The target was a bacterial DNA repair protein. Its site for this antibody Fv was a patch of helices and adjoining loops, where hydrophobic side chains lie among many charged ones.

Target sequence: MAYNIDKKLKELQFERKQVLQHLMQLDESIRTLKQAIRLLQEERDIIEHNTSTFTYRRKYKLFKGKIRKYIVQIMRETPYKSFTIAEITRCIFDIEENTDKPSDKHLDSVRKQLNEFHKRGWVTRTELKRGEVYWQWKI

Starting Fv: VH: QVQLVQSGAEVKKPGSSVKVSCKASGGSFSSFSIHWVRQAPGQGLEWIGRIFAFLGIINYNQKFKGRATITADKSTSTAYMELSSLRSEDTAVYYCARLSATYGNYFAYWGQGTLVTVSS VL: QIQLTQSPSSLSASVGDRVTITCSASSSVKYIYWYQQKPGKAPKAWIYYTDELVSGVPSRFSGSGSGTDYTLTISSLQPEDFATYYCQQQSGSLRTFGGGTKVEIK

Computed backbone of the complex, before any changes:
């Protein structure tokens, strides 16, 4: 009982940090748009791109759905396949129909979840000599 | 490693249906979607749709919605594309394709193509 | 929905020539992908995310552009480059291709 409440608090604190980072990015985008307006450039194109890319709600969620669920679905359905973080991220982008390049934040979000799964004993992690890291669902 | 092998050429009459198969090997079927693209003789490429078999996700080009049916058999790692109410303009080579595994948003793997000829 | 218009539809060029192929979109797109196709074969991915070369593609190929106007450039045409080149875009799940540009030997 008390452990579940503490876990929910930590999740909310993490979400708060994400929202604060998004606000900082929005402030920078607003400054950029103000500068672009002063230069009298293609104002509609800037607003269109910035609005679609930097909406508060979209930036707050790196992914449309919960990546924990996606990763379990991808890996458990192919338990003998080893994955890189990039492969898993590509699968999630394919599921979500996301046409963007995966960012370092996307890769980092997947990495953090795989580290958590490894800590719980759900996946194995293999590091090769060149620093390549592979993850596989533990049967 | 990744290999997509399609069913053989078919000759069909107008008004009939055709079902093309695409068998995946090299461990790619479950983790990635299979796309269908066609090419009429002497013409460009046209995307038909895709299936992500393990998640049950299917999307169609609206041009083919109502005539195209994309399915998969996970146990045989085979995707299917069925096109009904065939017309002469449906004569084309039909390809299955899969996205790159590592990154990029491009079709890295293609089947050999299946020629479907629709003639009276 | 988004239409891609390639220009020219065909061209004749000599080995060593600089070749430029254009792809115009009916509305703004984020990225253009290029495919090379030789007769009787499936297309091969060539350039992705507008300007990144697929592994194994020679450095004489380059891509550029933004918004509605994109190009593929071959700095010095080689015999193996004679093929048809297609541009492609994605909007949501839908993928559309240009009509192709056939590059022929002069």
């Amino acid at each position: 009982m008390a452990y579940n409440i503490d876990k929910k608090l930590k999740e909310l604190q993490f979400e708060r940090k994400q929202v604060l980072q998004h606000l900082m990015q929005l402030d920078e985008s607003i400054r950029t748009l103000k500068q672009a307006i002063r230069l009298l450039q293609e104002e509609r194109d800037i607003i269109e791109h910035n609005t679609s890319t930097f909406t508060y709600r979209r930036k707050y969620k790196l992914f449309k759905g919960k990546i924990r669920k996606y990763i379990v679905q991808i890996m458990r359905e192919t338990p003998y396949k080893s994955f890189t973080i990039a492969e898993i991220t590509r699968c999630i982008f394919d599921i979500e129909e996301n046409t963007d390049k995966p960012s370092d934040k996307h890769l980092d979000s997947v990495r953090k979840q795989l580290n958590e799964f490894h800590k719980r004993g759900w996946v194995t992690r293999t590091e090769l000599k060149r620093g390549e890291v592979y993850w596989q669902w533990k049967i | 490693q990744v290999q997509l092998v399609q069913s053989g050429a078919e000759v069909k009459k107008p008004g009939s249906s055709v079902k093309v198969s695409c068998k995946a090997s090299g461990g790619s079927f479950s983790s990635f979607s299979i796309h269908w693209v066609r090419q009429a003789p002497g013409q460009g490429l046209e995307w038909i749709g895709r299936i992500f078999a393990f998640l049950g996700i299917i999307n169609y080009n609206q041009k083919f919605k109502g005539r195209a049916t994309i399915t998969a058999d996970k146990s045989t790692s085979t995707a299917y594309m069925e096109l009904s109410s065939l017309r002469s303009e449906d004569t084309a080579v039909y390809y299955c394709a899969r996205l790159s595994a590592t990154y990029g948003n491009y079709f890295a793997y293609w089947g050999q193509g299946t020629l479907v000829t629709v003639s009276s | 929905q988004i239409q891609l218009t390639q220009s020219p539809s065909s061209l004749s060029a000599s080995v060593g020539d600089r070749v430029t192929i254009t792809c115009s979109a009916s509305s703004s797109v984020k990225y253009i992908y290029w495919y090379q196709q030789k007769p009787g074969k499936a297309p091969k991915a060539w350039i992705y995310y507008t300007d990144e070369l697929v592994s194994g593609v020679p450095s004489r190929f380059s891509g550029s552009g933004s918004g509605t106007d994109y190009t593929l450039t071959i700095s010095s045409l080689q015999p193996e480059d004679f093929a048809t080149y297609y541009c492609q875009q994605q909007s949501g799940s839908l993928r559309t291709f240009g009509g192709g540009t056939k590059v022929e030997i002069k």

All structures and outcomes here were computed rather than measured, with each effect judged by comparing how well the predicted interfaces ranked. Antibody residues carry H: or L: for the heavy or light chain, and residues without a prefix are the target's. Numbering is sequential along each chain. Every mutant was made from, and compared with, the best design so far, called the template.

H:Ser31 to Ile, in CDR-H1, ranked far better. Serine had rested only against Phe83, whereas isoleucine also reached Glu77, Thr78 and Lys81. Its branched hydrocarbon probably filled the space between the aromatic ring and the carbon portions of those polar residues. H:Ser30 gained a hydrogen bond to Glu77, while those from H:Arg50 to the Asp94 backbone and from L:Tyr49 to Arg90 disappeared. This mutant became the template.

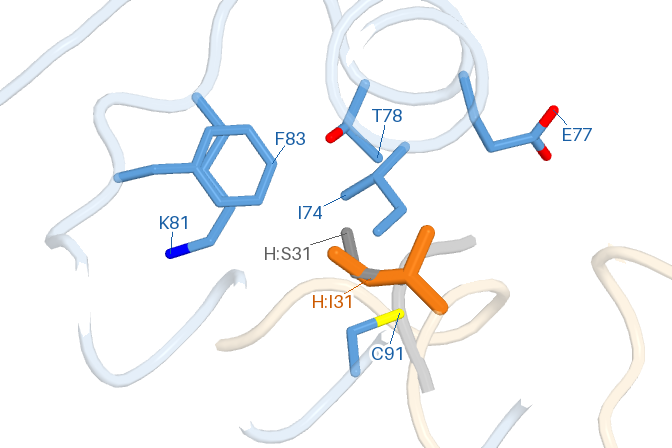
H:Ser31 to Ile near Glu77, Thr78, Lys81 and Phe83, with the old side chain gray, the new one orange and target residues blue. The close-ups each come from a single predicted structure, whose polar contacts are dashed; some don't hold up in repeat predictions, and the text doesn't count them.

With H:Arg50 to His, in CDR-H2, computed binding went down. Arginine had formed salt bridges with Asp94 and Glu97, but histidine made no consistent contact, and the H:Ser33 side chain lost its hydrogen bond to Asp94. Shorter and mostly neutral, histidine was presumably a poor partner for this acidic pair.

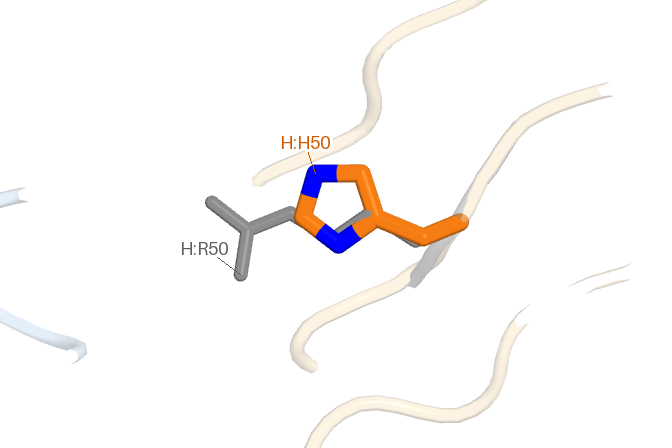
H:Arg50 to His, with the old binder superimposed on the new pose.

Combining H:Tyr103 to Trp and H:Asn105 to Tyr in CDR-H3 gave a predicted loss. Tryptophan kept the contact with Pro102 but traded Ala86 for Thr89, and this position's backbone hydrogen bond to Arg90 gave way to one from H:Ser100. The new H:Tyr105 lay against Asp94 and Thr99 instead of Arg90. The added bulk may have disturbed the loop's fit, though neither mutation was tested alone.

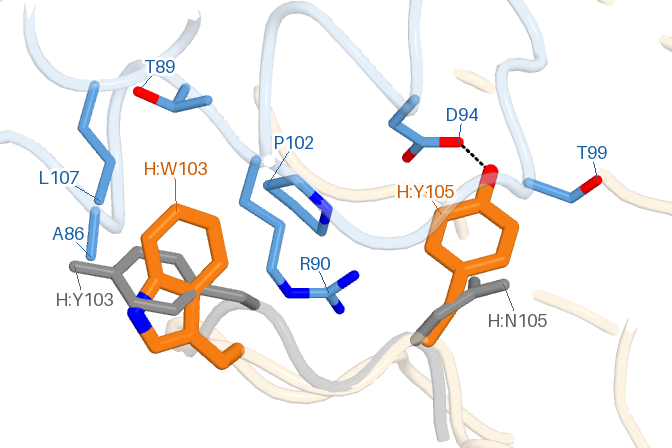
H:Tyr103 to Trp and H:Asn105 to Tyr among Ala86, Thr89, Arg90, Asp94, Thr99 and Pro102.

The mutant carrying L:Glu52 to Tyr in CDR-L2 and L:Ser93 to Lys in CDR-L3 ranked worse. Tyrosine replaced a salt bridge to Lys101 with a hydrogen bond. Lysine touched Glu97, as serine had, without forming a salt bridge. Giving up a charge pair and getting none back is a plausible explanation.

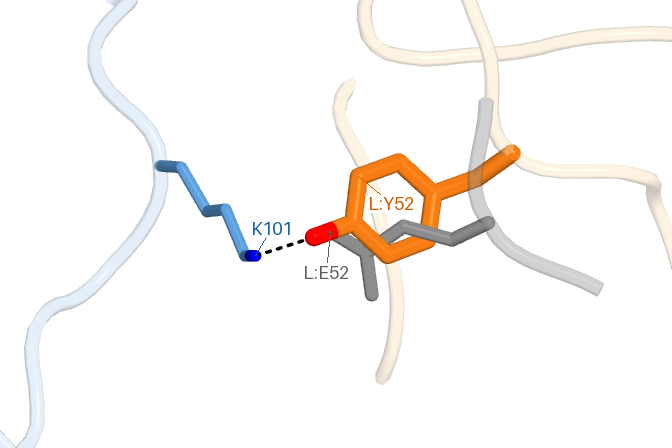
L:Glu52 to Tyr beside Lys101.

H:Phe32 to Arg and H:Ser33 to Arg in CDR-H1, together with L:Tyr31 to Trp and L:Tyr33 to Gln in CDR-L1, produced a large predicted loss. In the template, H:Ser33 had hydrogen-bonded to Asp94 and L:Tyr31 had lain against Asp100 and Lys101, while the other two made little or no contact. The mutant could not be placed reliably on the target, so its contacts offered no explanation.

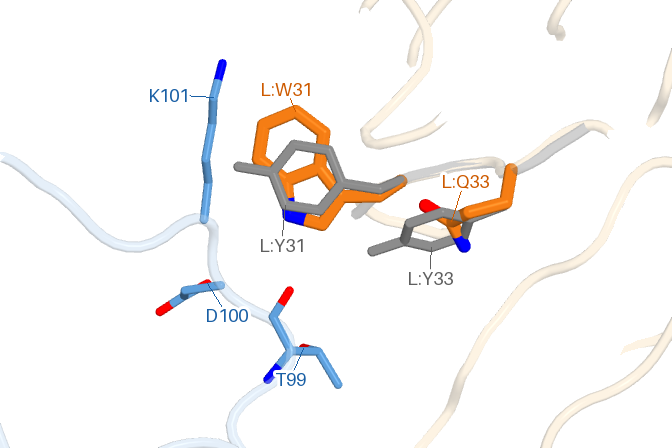
L:Tyr31 to Trp and L:Tyr33 to Gln, overlaid on the template's pose near Thr99, Asp100 and Lys101.

Predicted binding was stronger with H:Phe32 to Tyr in CDR-H1 plus H:Ala101 to Asp in CDR-H3. Phenylalanine had lacked a steady partner, and tyrosine now leaned on Arg90. Alanine had packed against Glu87, whereas aspartate only grazed Glu87 and Arg90. Nearby, H:Thr102 picked up Ala86 and H:Tyr103 settled against Arg90. Better packing along that helix may explain the gain, and both mutations entered the template.

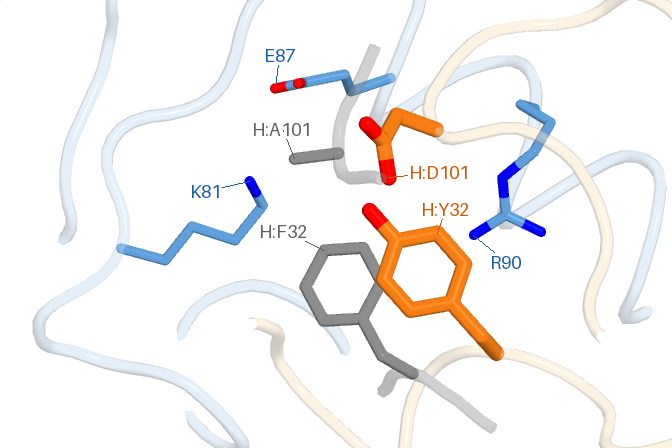
H:Phe32 to Tyr and H:Ala101 to Asp with Lys81, Glu87 and Arg90.

H:Ser33 to Thr, in CDR-H1, left computed binding about level. Serine had hydrogen-bonded to Asp94 through both backbone and side chain, while threonine only brushed it. Those bonds apparently mattered less than the structure suggested. The template kept serine.

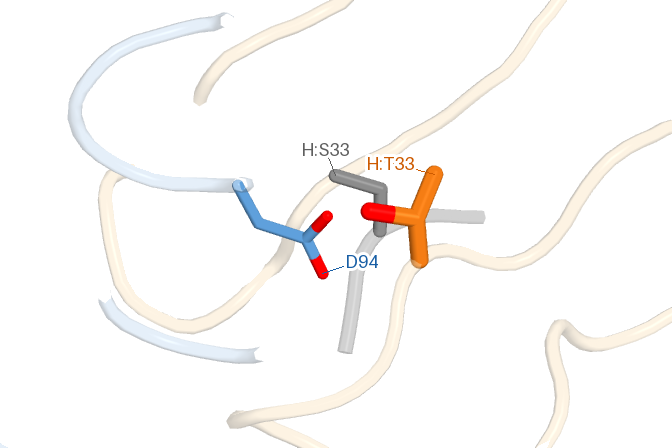
H:Ser33 to Thr next to Asp94.

A mutant combining H:Tyr103 to Met in CDR-H3, L:Lys30 to Tyr and L:Tyr31 to Gln in CDR-L1, and L:Tyr49 to Asp in CDR-L2 ranked far worse. H:Tyr103 had covered Ala86, Arg90, Pro102 and Leu107. The light-chain tyrosines had packed against Asp100 and Lys101, and L:Lys30 had formed a salt bridge with Asp100. Removing so much aromatic surface along with a charge pair may have been too costly, but the new pose was too uncertain to tell.

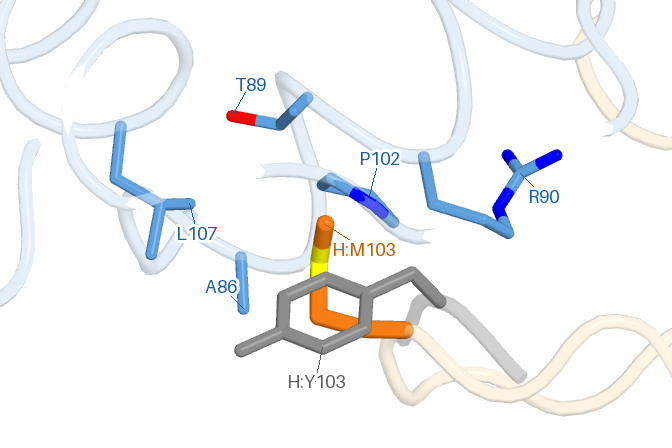
H:Tyr103 to Met, overlaid on the template's pose near Ala86, Arg90, Pro102 and Leu107.

For H:Ser30 to Tyr in CDR-H1 with L:Ser93 to Pro in CDR-L3, the predicted effect was negative. Tyrosine still touched Glu77 but lacked serine's hydrogen bond, and H:Ile31 lost its own contact there. Proline, like the serine before it, hardly met Glu97. A poorer fit around Glu77 could account for the result, despite a new hydrogen bond from H:Asn105 to the Thr99 backbone, though proline may have contributed.

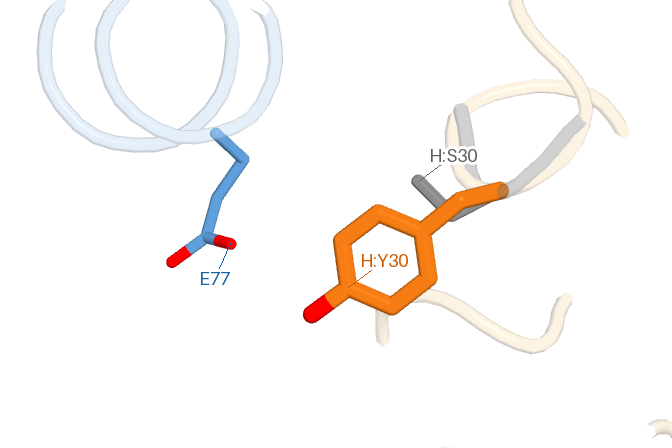
H:Ser30 to Tyr beside Glu77.

H:Ser30 to Asp and H:Ile31 to Thr in CDR-H1, H:Tyr103 to Ala in CDR-H3 and L:Gln90 to His in CDR-L3 together sent computed binding sharply down. The old residues had contacted the stretch from Glu77 to Phe83, as well as Arg90, Thr99 and Pro102, and no trustworthy pose emerged for their replacements. Placing an acid beside Glu77 and shrinking the isoleucine are reasonable suspects, but the four effects could not be separated.

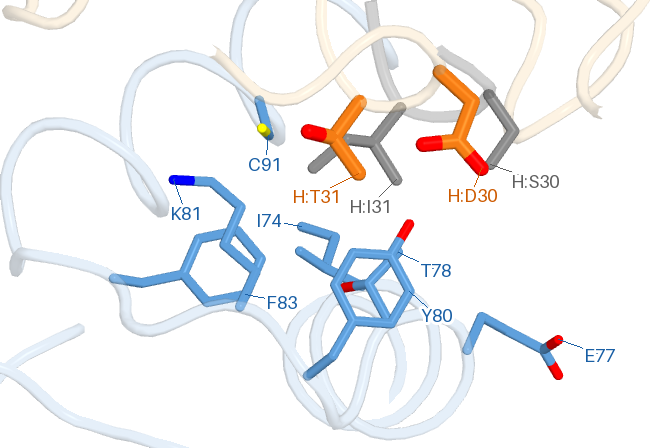
H:Ser30 to Asp and H:Ile31 to Thr near Glu77, Thr78, Lys81 and Phe83.

Predicted binding was much weaker with the combination of H:Ser30 to Arg, H:Asp101 to Glu, L:Tyr49 to Leu and L:Ser93 to Asp. Arginine formed a salt bridge with Glu77, but the framework residue H:Lys74 lost its own, and H:Ile31 stopped touching Glu77. Leucine only skimmed Thr99 and Lys101, where tyrosine had packed against the lysine. H:Glu101 stayed peripheral and L:Asp93 sat against the like-charged Glu97. The new salt bridge seems to have displaced existing interactions, although any of the four mutations could have hurt.

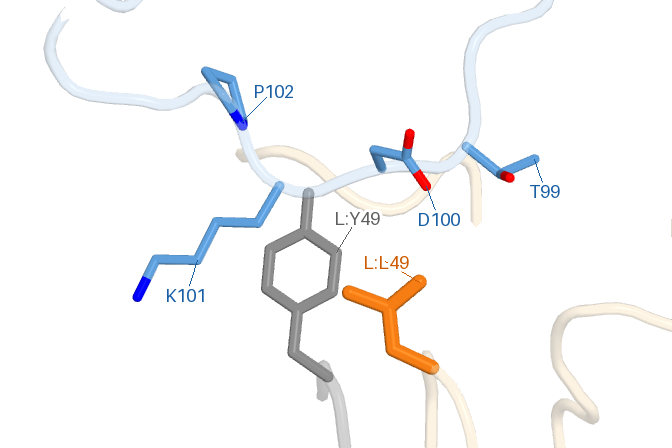
L:Tyr49 to Leu with Thr99, Asp100, Lys101 and Pro102.

H:Arg50 to Glu, a charge reversal in CDR-H2, had a strongly negative predicted effect. The salt bridges to Asp94 and Glu97 vanished, as did the hydrogen bonds from H:Ser33 to Asp94. Glutamate found no stable partner and was probably repelled by the acids. Together with the histidine result, this pointed to a need for a long, positive side chain.

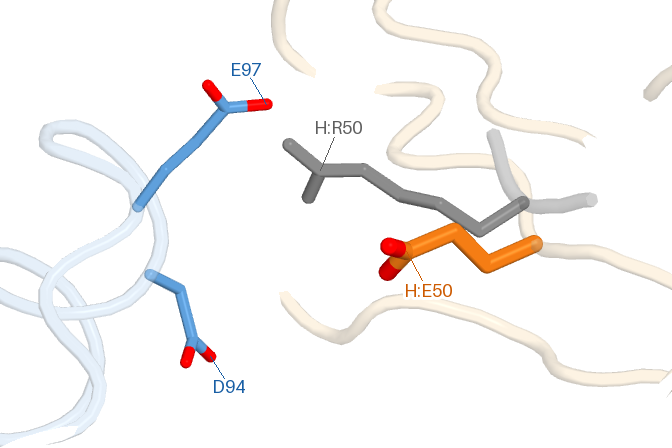
H:Arg50 to Glu near Asp94 and Glu97.

Computed binding went up with H:Phe52 to Ile in CDR-H2. Both side chains packed against Asp94 and Ile95, so the direct contacts did not explain the gain. The smaller residue may have let the neighbouring loops reseat: H:Ile31 reached Ile74, H:Tyr32 met Cys91 and H:Arg50 bonded to the Asp94 backbone. Meanwhile, CDR-H3 contacts with Ala86 and the H:Ser33 side-chain bond to Asp94 were lost. Isoleucine was carried forward.

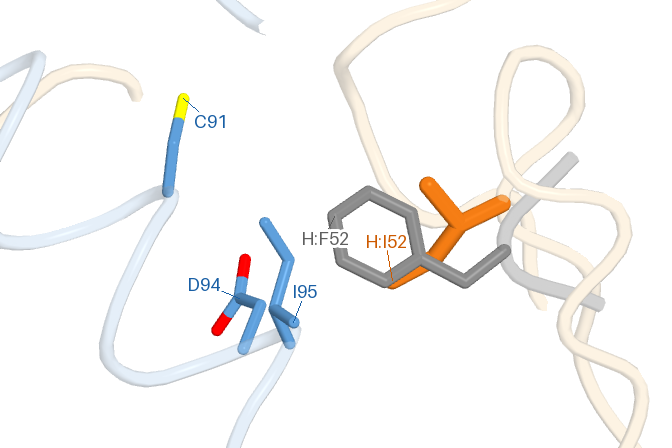
H:Phe52 to Ile with Cys91, Asp94 and Ile95.

H:Ile52 to Leu, joined in CDR-H3 by H:Asp101 to Ala, H:Tyr103 to Asp and H:Asn105 to Pro, brought a predicted gain. Leucine kept the contact with Ile95 but not Asp94. H:Asp101 had by now come close to Glu87, so restoring alanine may have relieved repulsion. H:Asp103 and H:Pro105 only grazed Arg90, where their predecessors had packed against Pro102 and Arg90, respectively. Hydrogen bonds appeared from H:Ser33 to Asp94 and from the L:Ser93 backbone to Glu97. No single mutation could be credited, and all four went into the template.

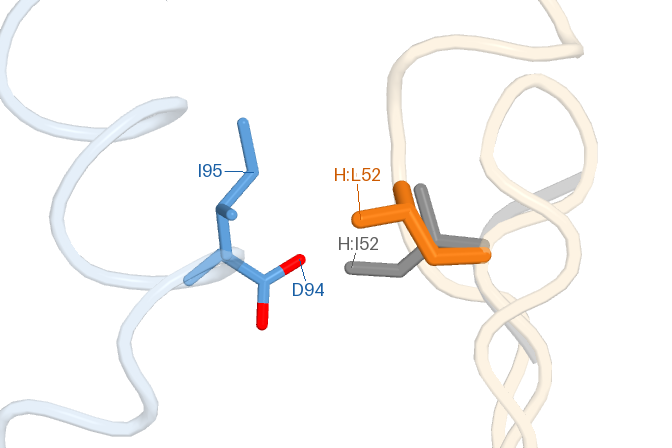
H:Ile52 to Leu beside Asp94 and Ile95.

The predicted effect of H:Thr102 to Ser, in CDR-H3, was neutral. Serine retained the contact with Glu87 and added Ala86, while H:Pro105 settled against Arg90. Threonine's methyl group seemed to matter little, and the template stayed as it was.

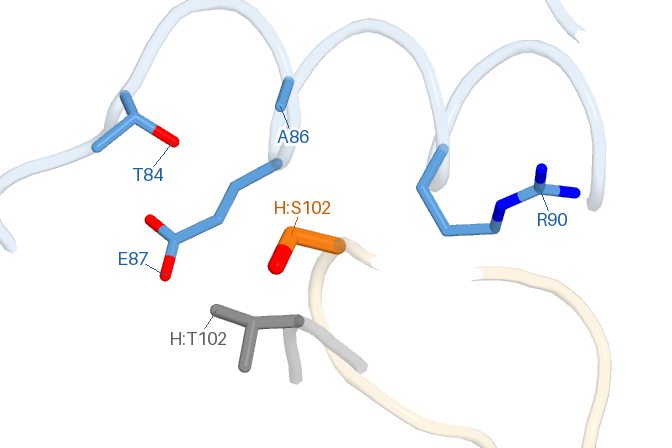
H:Thr102 to Ser among Thr84, Ala86, Glu87 and Arg90.

H:Leu52 to Ile ranked about the same and was not kept. Isoleucine touched Asp94 as well as Ile95, but hydrogen bonds from H:Ser33 to Asp94 and from L:Ser93 to Glu97 dropped out. The two isomers looked interchangeable, which suggests that the gain accompanying leucine had come from the CDR-H3 mutations as a group.

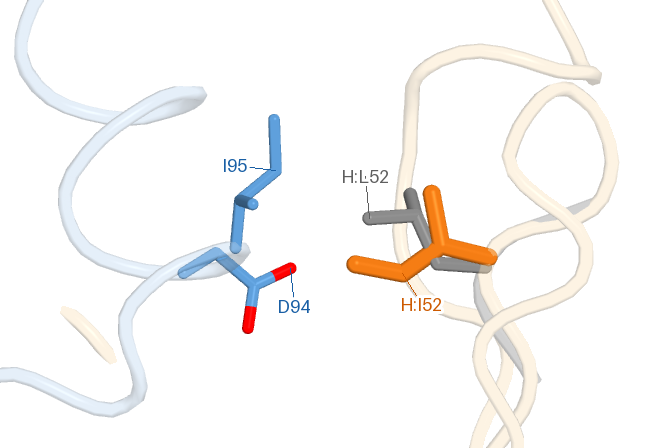
H:Leu52 to Ile beside Asp94 and Ile95.

The best design overall differed from the start by H:Ser31 to Ile, H:Phe32 to Tyr, H:Phe52 to Leu, H:Tyr103 to Asp and H:Asn105 to Pro. It ranked far better than the start, and its interface was predicted with confidence.

Final Fv: VH: QVQLVQSGAEVKKPGSSVKVSCKASGGSFSIYSIHWVRQAPGQGLEWIGRILAFLGIINYNQKFKGRATITADKSTSTAYMELSSLRSEDTAVYYCARLSATDGPYFAYWGQGTLVTVSS VL: QIQLTQSPSSLSASVGDRVTITCSASSSVKYIYWYQQKPGKAPKAWIYYTDELVSGVPSRFSGSGSGTDYTLTISSLQPEDFATYYCQQQSGSLRTFGGGTKVEIK

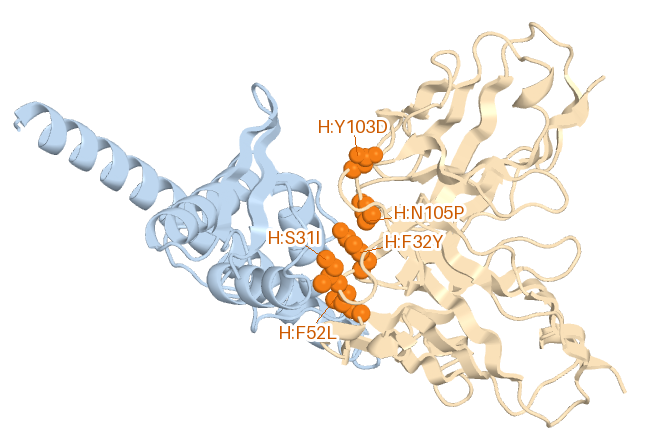
The final complex, with the target pale blue, the binder pale orange and side chains that differ from the start as orange spheres.

Against this target, the predictions most clearly favor a branched hydrophobic residue at H:31 against Phe83 and its neighbours, arginine at H:50 for Asp94 and Glu97, and leucine or isoleucine at H:52 against Ile95. H:Tyr32, H:Phe54 and H:Leu55 extend the modelled packing over Cys91, Ile74 and Ile95. With support only from combined mutations, the predictions also favor a small hydrogen-bonding residue at H:30 for Glu77, and a light chain that keeps L:Lys30 for Asp100, L:Glu52 for Lys101, tyrosines at L:31 and L:49, and serine at L:93. Serine and threonine rank alike at H:33 and H:102, and CDR-H3 does not need a ring at H:103. The main thing to avoid is removing or reversing the charge at H:50. More tentatively, avoid bulk at H:30, larger rings at H:103 and H:105 together, and stripping the light chain of its charge pairs and tyrosines.